# Shaping a minibinder against bacterial ferredoxin-1

The binder covers a stretch of ferredoxin-1 made mostly of loops, where a segment rich in cysteine and glycine is flanked by acidic side chains. It is a helical protein of 94 residues that faces this surface with its first two helices.

Target sequence: MSDEITVTFSKAGIEAPWDPECESLLDFAEEQGLTPPFSCRGGICNTCRQTLVSGEITYFEEPLDPPEEGFLLMCCSRPVTSVVIAI

Starting binder: SLRRKARRTRDSIIEMLKSIKQMAEQGRPLSKAIEMLKRQVVKHVEILNGLGGPSESEKREIREIIELMREIIEEEGVRELREIRRILIDAANQ

In silico complex, binder last:
């Protein structure tokens, strides 16, 4: 059984395998038809901050002001494990 | 698609510049934000090169960003933007 990473957007009721060609979780959400909030898309602001219900992410662009534990900046992150995000 | 990625990086650059201007007005250190902006500008140019260079409308958008950068340099004294602005000038002149 391959270790396929799954991204769940729990409020939207969407569950889909992560697309490794997506740069970010924000891009992935947009490809699923969601319109989550964002501004800078680059980690300078916190507008794309959301609750990370479960799982682990990594940042490919280190945020200027990292969010508290339990949250993520969607625009500059990718999942390391399957994740559940409260959107 | 590469065209959508170009629009995303364009909008990101504009929002990053607004943030940098606000940070400068507040007296906050700028060096990390400027490095982050430079990476986004390089990414934008790379995406446009993958599309065969900027279209005429994309060149106009780049020139608007160049003007915004000039204003921030003049008004806030953010001289570090000069190198990044040069990258965009070169891209618009292709």
């Amino acid at each position: 059984m391959s270790d396929e990473i799954t991204v769940t957007f729990s409020k939207a009721g969407i569950e889909a395998p992560w697309d490794p060609e997506c740069e970010s979780l924000l891009d992935f959400a947009e490809e699923q038809g969601l319109t989550p909030p964002f501004s800078c898309r680059g980690g300078i602001c916190n507008t794309c901050r959301q609750t990370l219900v479960s799982g682990e992410i990594t940042y490919f662009e280190e945020p200027l002001d990292p969010p508290e534990e339990g949250f993520l900046l969607m625009c500059c992150s990718r999942p390391v494990t399957s994740v559940v995000i409260a959107i | 698609s590469l065209r959508r990625k170009a629009r995303r990086t364009r909008d990101s650059i504009i929002e990053m510049l607004k943030s940098i201007k606000q940070m400068a007005e507040q007296g906050r250190p700028l060096s990390k934000a400027i490095e982050m902006l430079k990476r986004q500008v390089v990414k934008h140019v790379e995406i446009l090169n993958g599309l065969g260079g900027p279209s005429e409308s994309e060149k106009r958008e780049i020139r608007e960003i160049i003007e915004l950068m000039r204003e921030i340099i003049e008004e806030e004294g953010v001289r570090e933007l000069r190198e990044i602005r040069r990258i965009l000038i070169d891209a618009a002149n292709q």

All structures and outcomes here come from a structural model, so they are plausible predictions that no experiment has checked. Every replacement is in the binder, and each mutant is built from and compared with the reference, the best design so far.

## 1. What do E15→T, M36→F and R39→N do together?

The mutant is predicted to bind much worse, and the model cannot place it reliably. In the starting design, which remains the reference, E15 hydrogen-bonds to target S39, M36 lies against target G43, I44, E61 and L64, and R39 pairs with target E61. Losing any of these could be responsible.

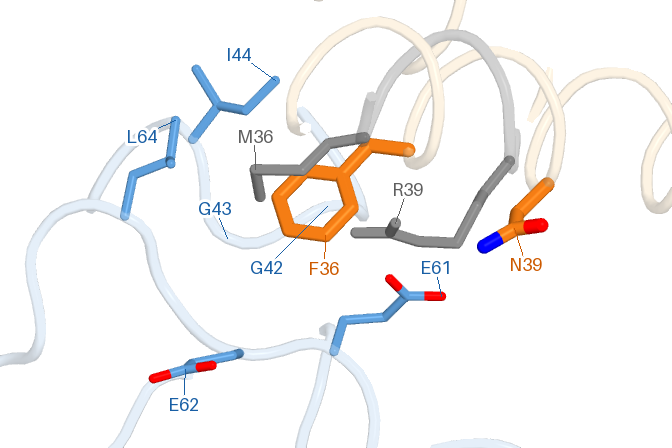
M36→F and R39→N near target G43, I44, E61 and L64, with old side chains gray, new ones orange and target residues blue. Only one of the repeated predictions is pictured each time, with dashes for its possible hydrogen bonds; the description keeps to bonds found in a majority of the models.

## 2. How does S19→F fare?

It is expected to help. Serine in the first helix only grazes target I44, whereas phenylalanine rests against both I44 and C45, probably covering nonpolar surface that serine cannot reach. Binder R8 also gains a salt bridge to target E31. This mutant becomes the reference.

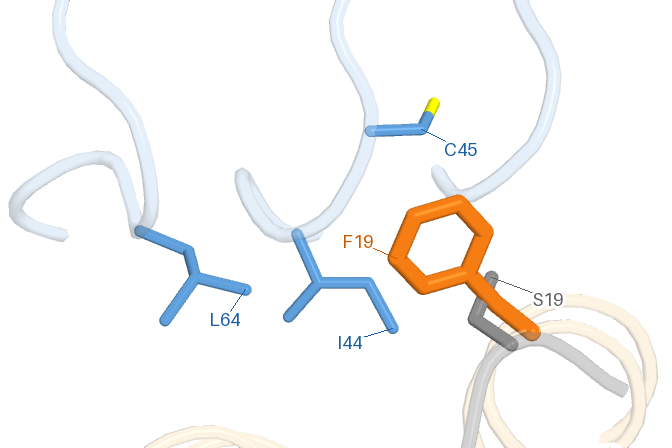
S19→F with target I44, C45 and L64.

## 3. What follows from R8→M and S12→A?

Predicted binding is far worse, with no dependable placement, so both are dropped. R8 forms salt bridges with target D27, E30 and E31, and S12 hydrogen-bonds to the backbone of target C40. Methionine lacks the charge and alanine the hydroxyl, though their separate costs are unknown.

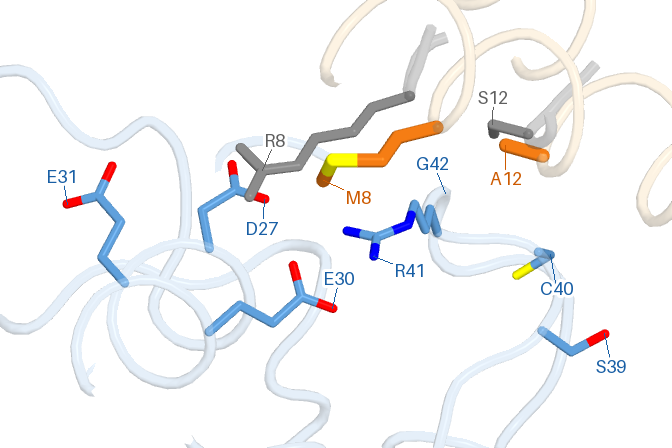
R8→M and S12→A with target D27, E30, E31 and C40.

## 4. What about F19→M, R39→W and K43→I?

This combination is expected to hurt badly and is discarded. Its position on the target is uncertain. It gives up the ring against target I44 and C45, along with the second helix's positive charges that pair with target E61 and E23.

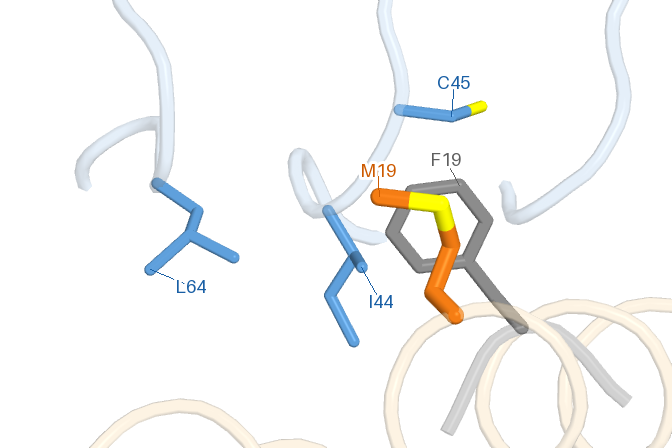
F19→M with target I44, C45 and L64.

## 5. How do R4→Y, R8→H and K32→L compare?

The mutant is predicted to bind worse, so the reference stays. Y4 loses the salt bridge to target E31 and only brushes E30. H8 hydrogen-bonds to target R41 but gives up arginine's acidic partners. L32 still touches target L64, without lysine's hydrogen bond to the P63 backbone. Less positive charge facing an acidic surface is a plausible cause.

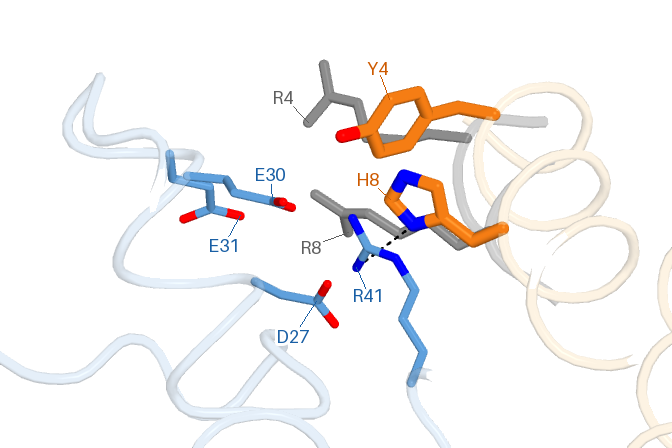
R8→H and R4→Y with target D27, E30, E31 and R41.

## 6. What happens with E15→Q, F19→A and Q40→N?

The model predicts much worse binding and settles on no trustworthy arrangement, so none is kept. In the reference, E15 hydrogen-bonds to target S39, F19 covers target I44 and C45, and Q40 just reaches target R41. Removing the ring is a likely contributor, but it is not isolated here.

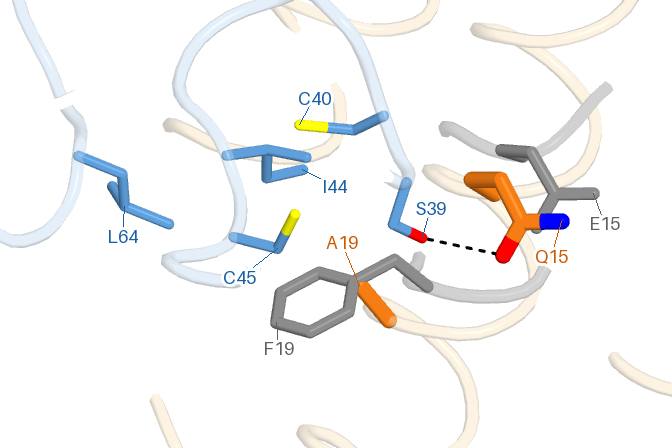
E15→Q and F19→A with target S39, C40, I44 and C45.

## 7. What does R39→Y do alone?

It is expected to hurt greatly, and R39 stays. Tyrosine lies against target E61 but cannot form arginine's salt bridge, and binder R8 loses its pairing with target E31. New contacts, from binder A33 to target I44 and binder Q40 to the target R41 backbone, do not compensate. Position 39 appears to need its charge.

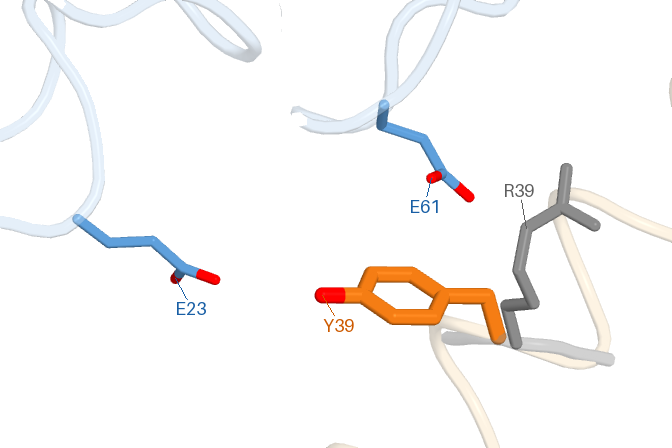
R39→Y with target E23 and E61.

## 8. How do R3→L, Q40→K and K43→R fare?

Together they are predicted to bind better, and they enter the reference. K40 hydrogen-bonds to the backbone of target R41, which glutamine hardly reached. R43 keeps the salt bridge to target E23, while position 3 has no lasting contact before or after. Binder E15 loses its hydrogen bond to target S39. The new bond from K40 may explain the gain, although it is not tested alone.

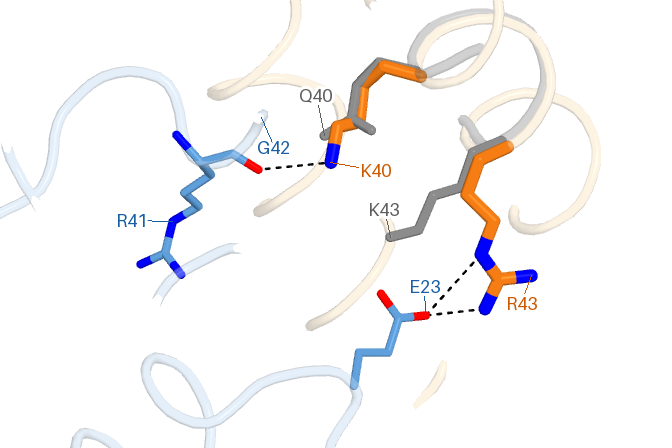
Q40→K and K43→R with target E23, R41 and G42.

## 9. What comes of S57→R and A91→I?

Predicted binding is essentially unchanged, and neither is retained. These positions sit in the third and fourth helices and make no steady contact with the target before or after replacement.

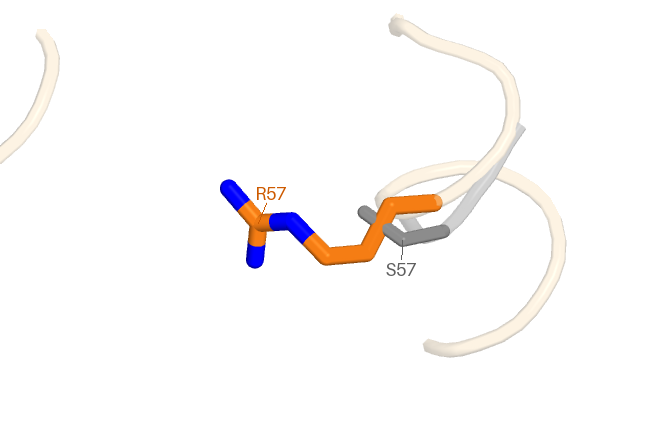
S57→R, with no target residue close enough to draw.

## 10. What is the effect of R28→E, K32→F and R43→D?

They are expected to hurt severely, leaving the binder without a reliable placement, and are dropped. In the reference, R28 pairs with target D65, K32 leans on target L64, and R43 pairs with target E23. Turning both arginines into acids probably swaps attraction for repulsion.

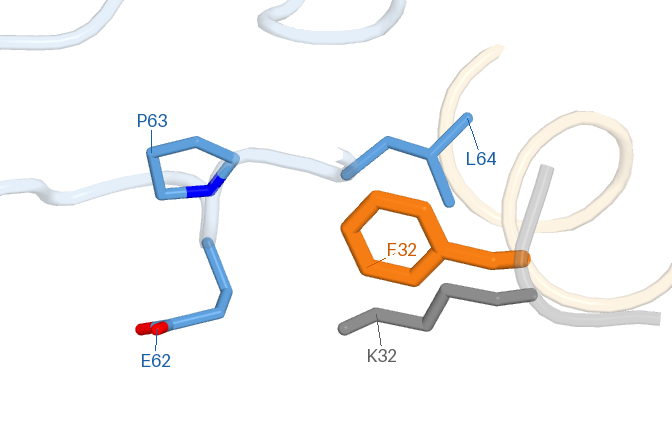
K32→F with target E62, P63 and L64.

## 11. What about R4→E and R39→M?

This mutant is predicted to bind far worse and is set aside. E4 puts a negative charge beside target E31, formerly a salt-bridge partner, and M39 loses touch with target E61. Binder K40 pairs with E61 instead, but binder M16 and M36 lose contact with target G42 and E61, respectively. Both replacements plausibly weaken the charge match.

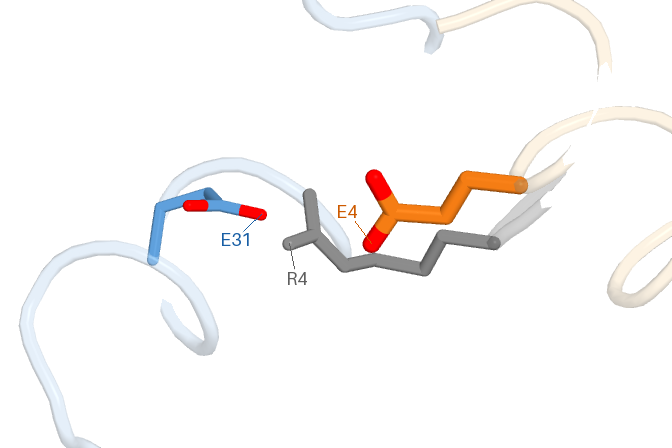
R4→E with target E31.

## 12. What do E15→M and F19→W do?

The pair is expected to help and is carried forward. M15 lies against target S39, as glutamate did. W19 keeps the contacts with target I44 and C45, extends to S39 and hydrogen-bonds to it. Tryptophan offers a broader ring and an NH donor, which may suit this partly polar spot, though methionine could share the credit.

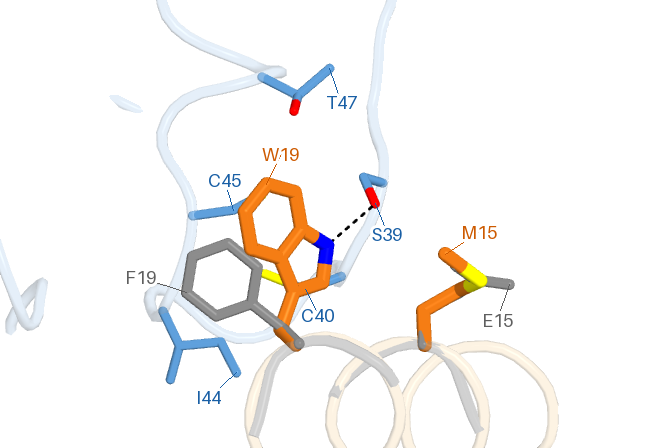
F19→W and E15→M with target S39, I44 and C45.

## 13. How do M36→Q and K40→D compare?

Much worse binding is predicted, with no convincing placement, so the reference stands. Glutamine brings a polar end to where methionine nestles against target G43, I44, E61 and L64. Aspartate cannot donate lysine's hydrogen bond to the target R41 backbone, and it adds negative charge near an acidic surface. Either could be costly.

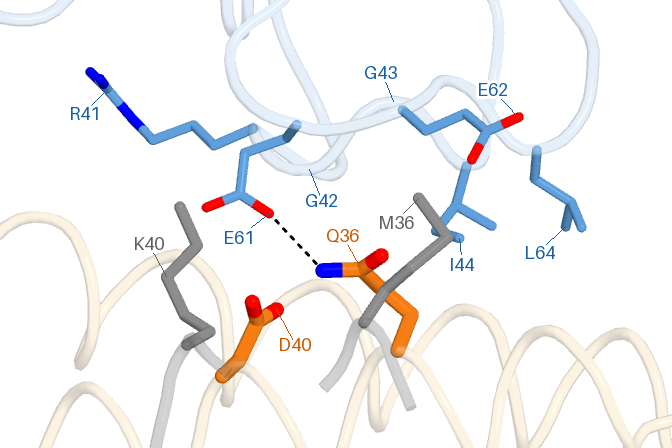
M36→Q and K40→D with target R41, G43, I44, E61 and L64.

## 14. What does R43→M do alone?

It is expected to hurt and is not kept. The salt bridge to target E23 disappears with no steady contact in its place, and binder W19 loses its close fit against target S39. Both lysine and arginine pair with E23, suggesting that positive charge is what counts here.

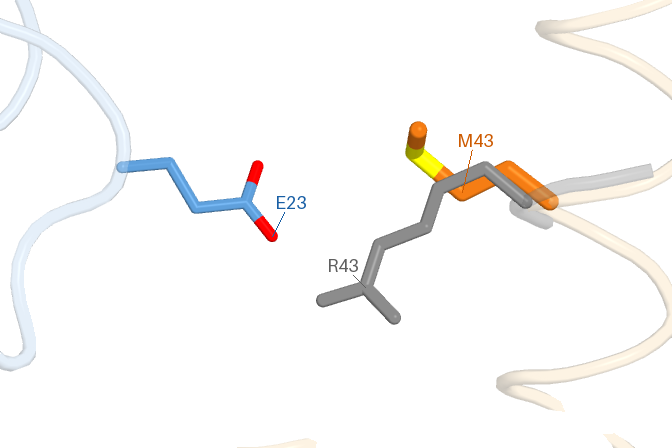
R43→M with target E23.

## 15. And R28→H?

The mutant is predicted to bind worse, so R28 remains. From the loop between the first two helices, arginine reaches target D65. Histidine, shorter and mostly uncharged, makes no lasting contact, and the lost salt bridge probably explains the decline.

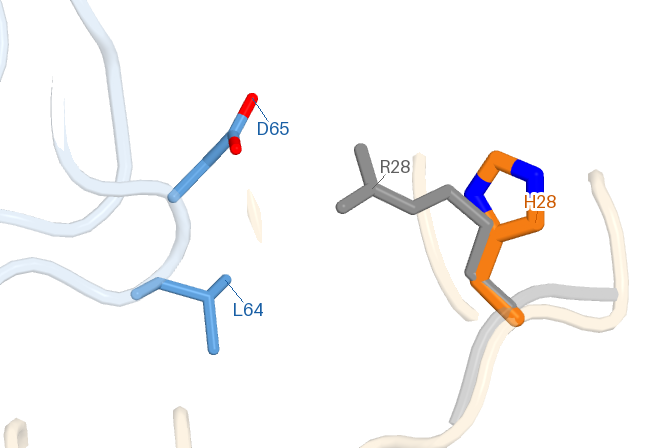
R28→H with target L64 and D65.

## 16. What follows from R4→L and K40→V?

These replacements are expected to hurt a great deal and are discarded. Neither nonpolar side chain holds a target contact, so the salt bridge to E31 and the hydrogen bond to the R41 backbone vanish. The losses spread: binder K5 no longer bonds to the target E21 backbone, R8 loses target E31, and W19 fits less closely against target S39.

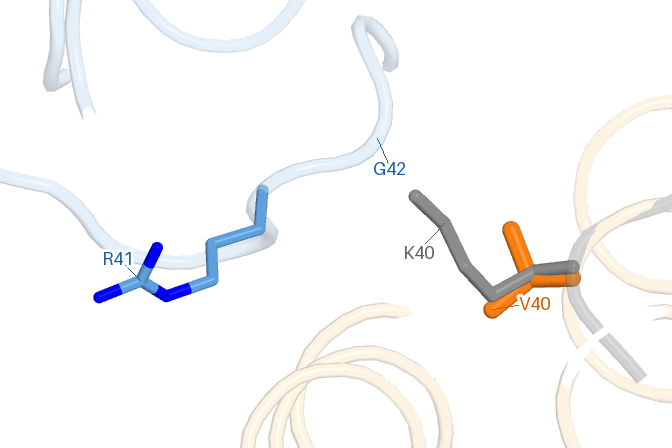
K40→V with target R41 and G42.

## The best design and what this target wants

The best design is mutant 12, which carries R3→L, E15→M, S19→W, Q40→K and K43→R. It is predicted to bind far better than the start, and its interface is modelled with confidence.

Final binder: SLLRKARRTRDSIIMMLKWIKQMAEQGRPLSKAIEMLKRKVVRHVEILNGLGGPSESEKREIREIIELMREIIEEEGVRELREIRRILIDAANQ

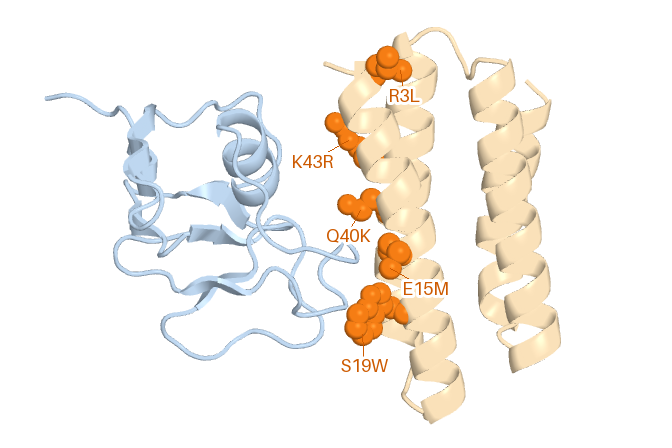
The final complex, with the target pale blue, the binder pale orange and side chains that differ from the start as orange spheres.

The predictions favor a largely nonpolar center. Binder position 19 does best with a large aromatic side chain over target I44 and C45, with tryptophan also bonding to S39. Methionines 15, 16, 23 and 36 cover target S39, G42, I44 and L64, though none is tested alone. Binder S12 and K40 supply hydrogen bonds to the backbone of target C40 and R41.

Around this center, the predictions favor long, positive side chains: binder R4 for target E31, R8 for D27, E30 and E31, R28 for D65, R39 for E61, and R43 for E23. The evidence is clearest at 28, 39 and 43, where a single replacement is expected to hurt. Avoid neutral or acidic residues at these charged positions, since every mutant that introduces one is predicted to bind worse.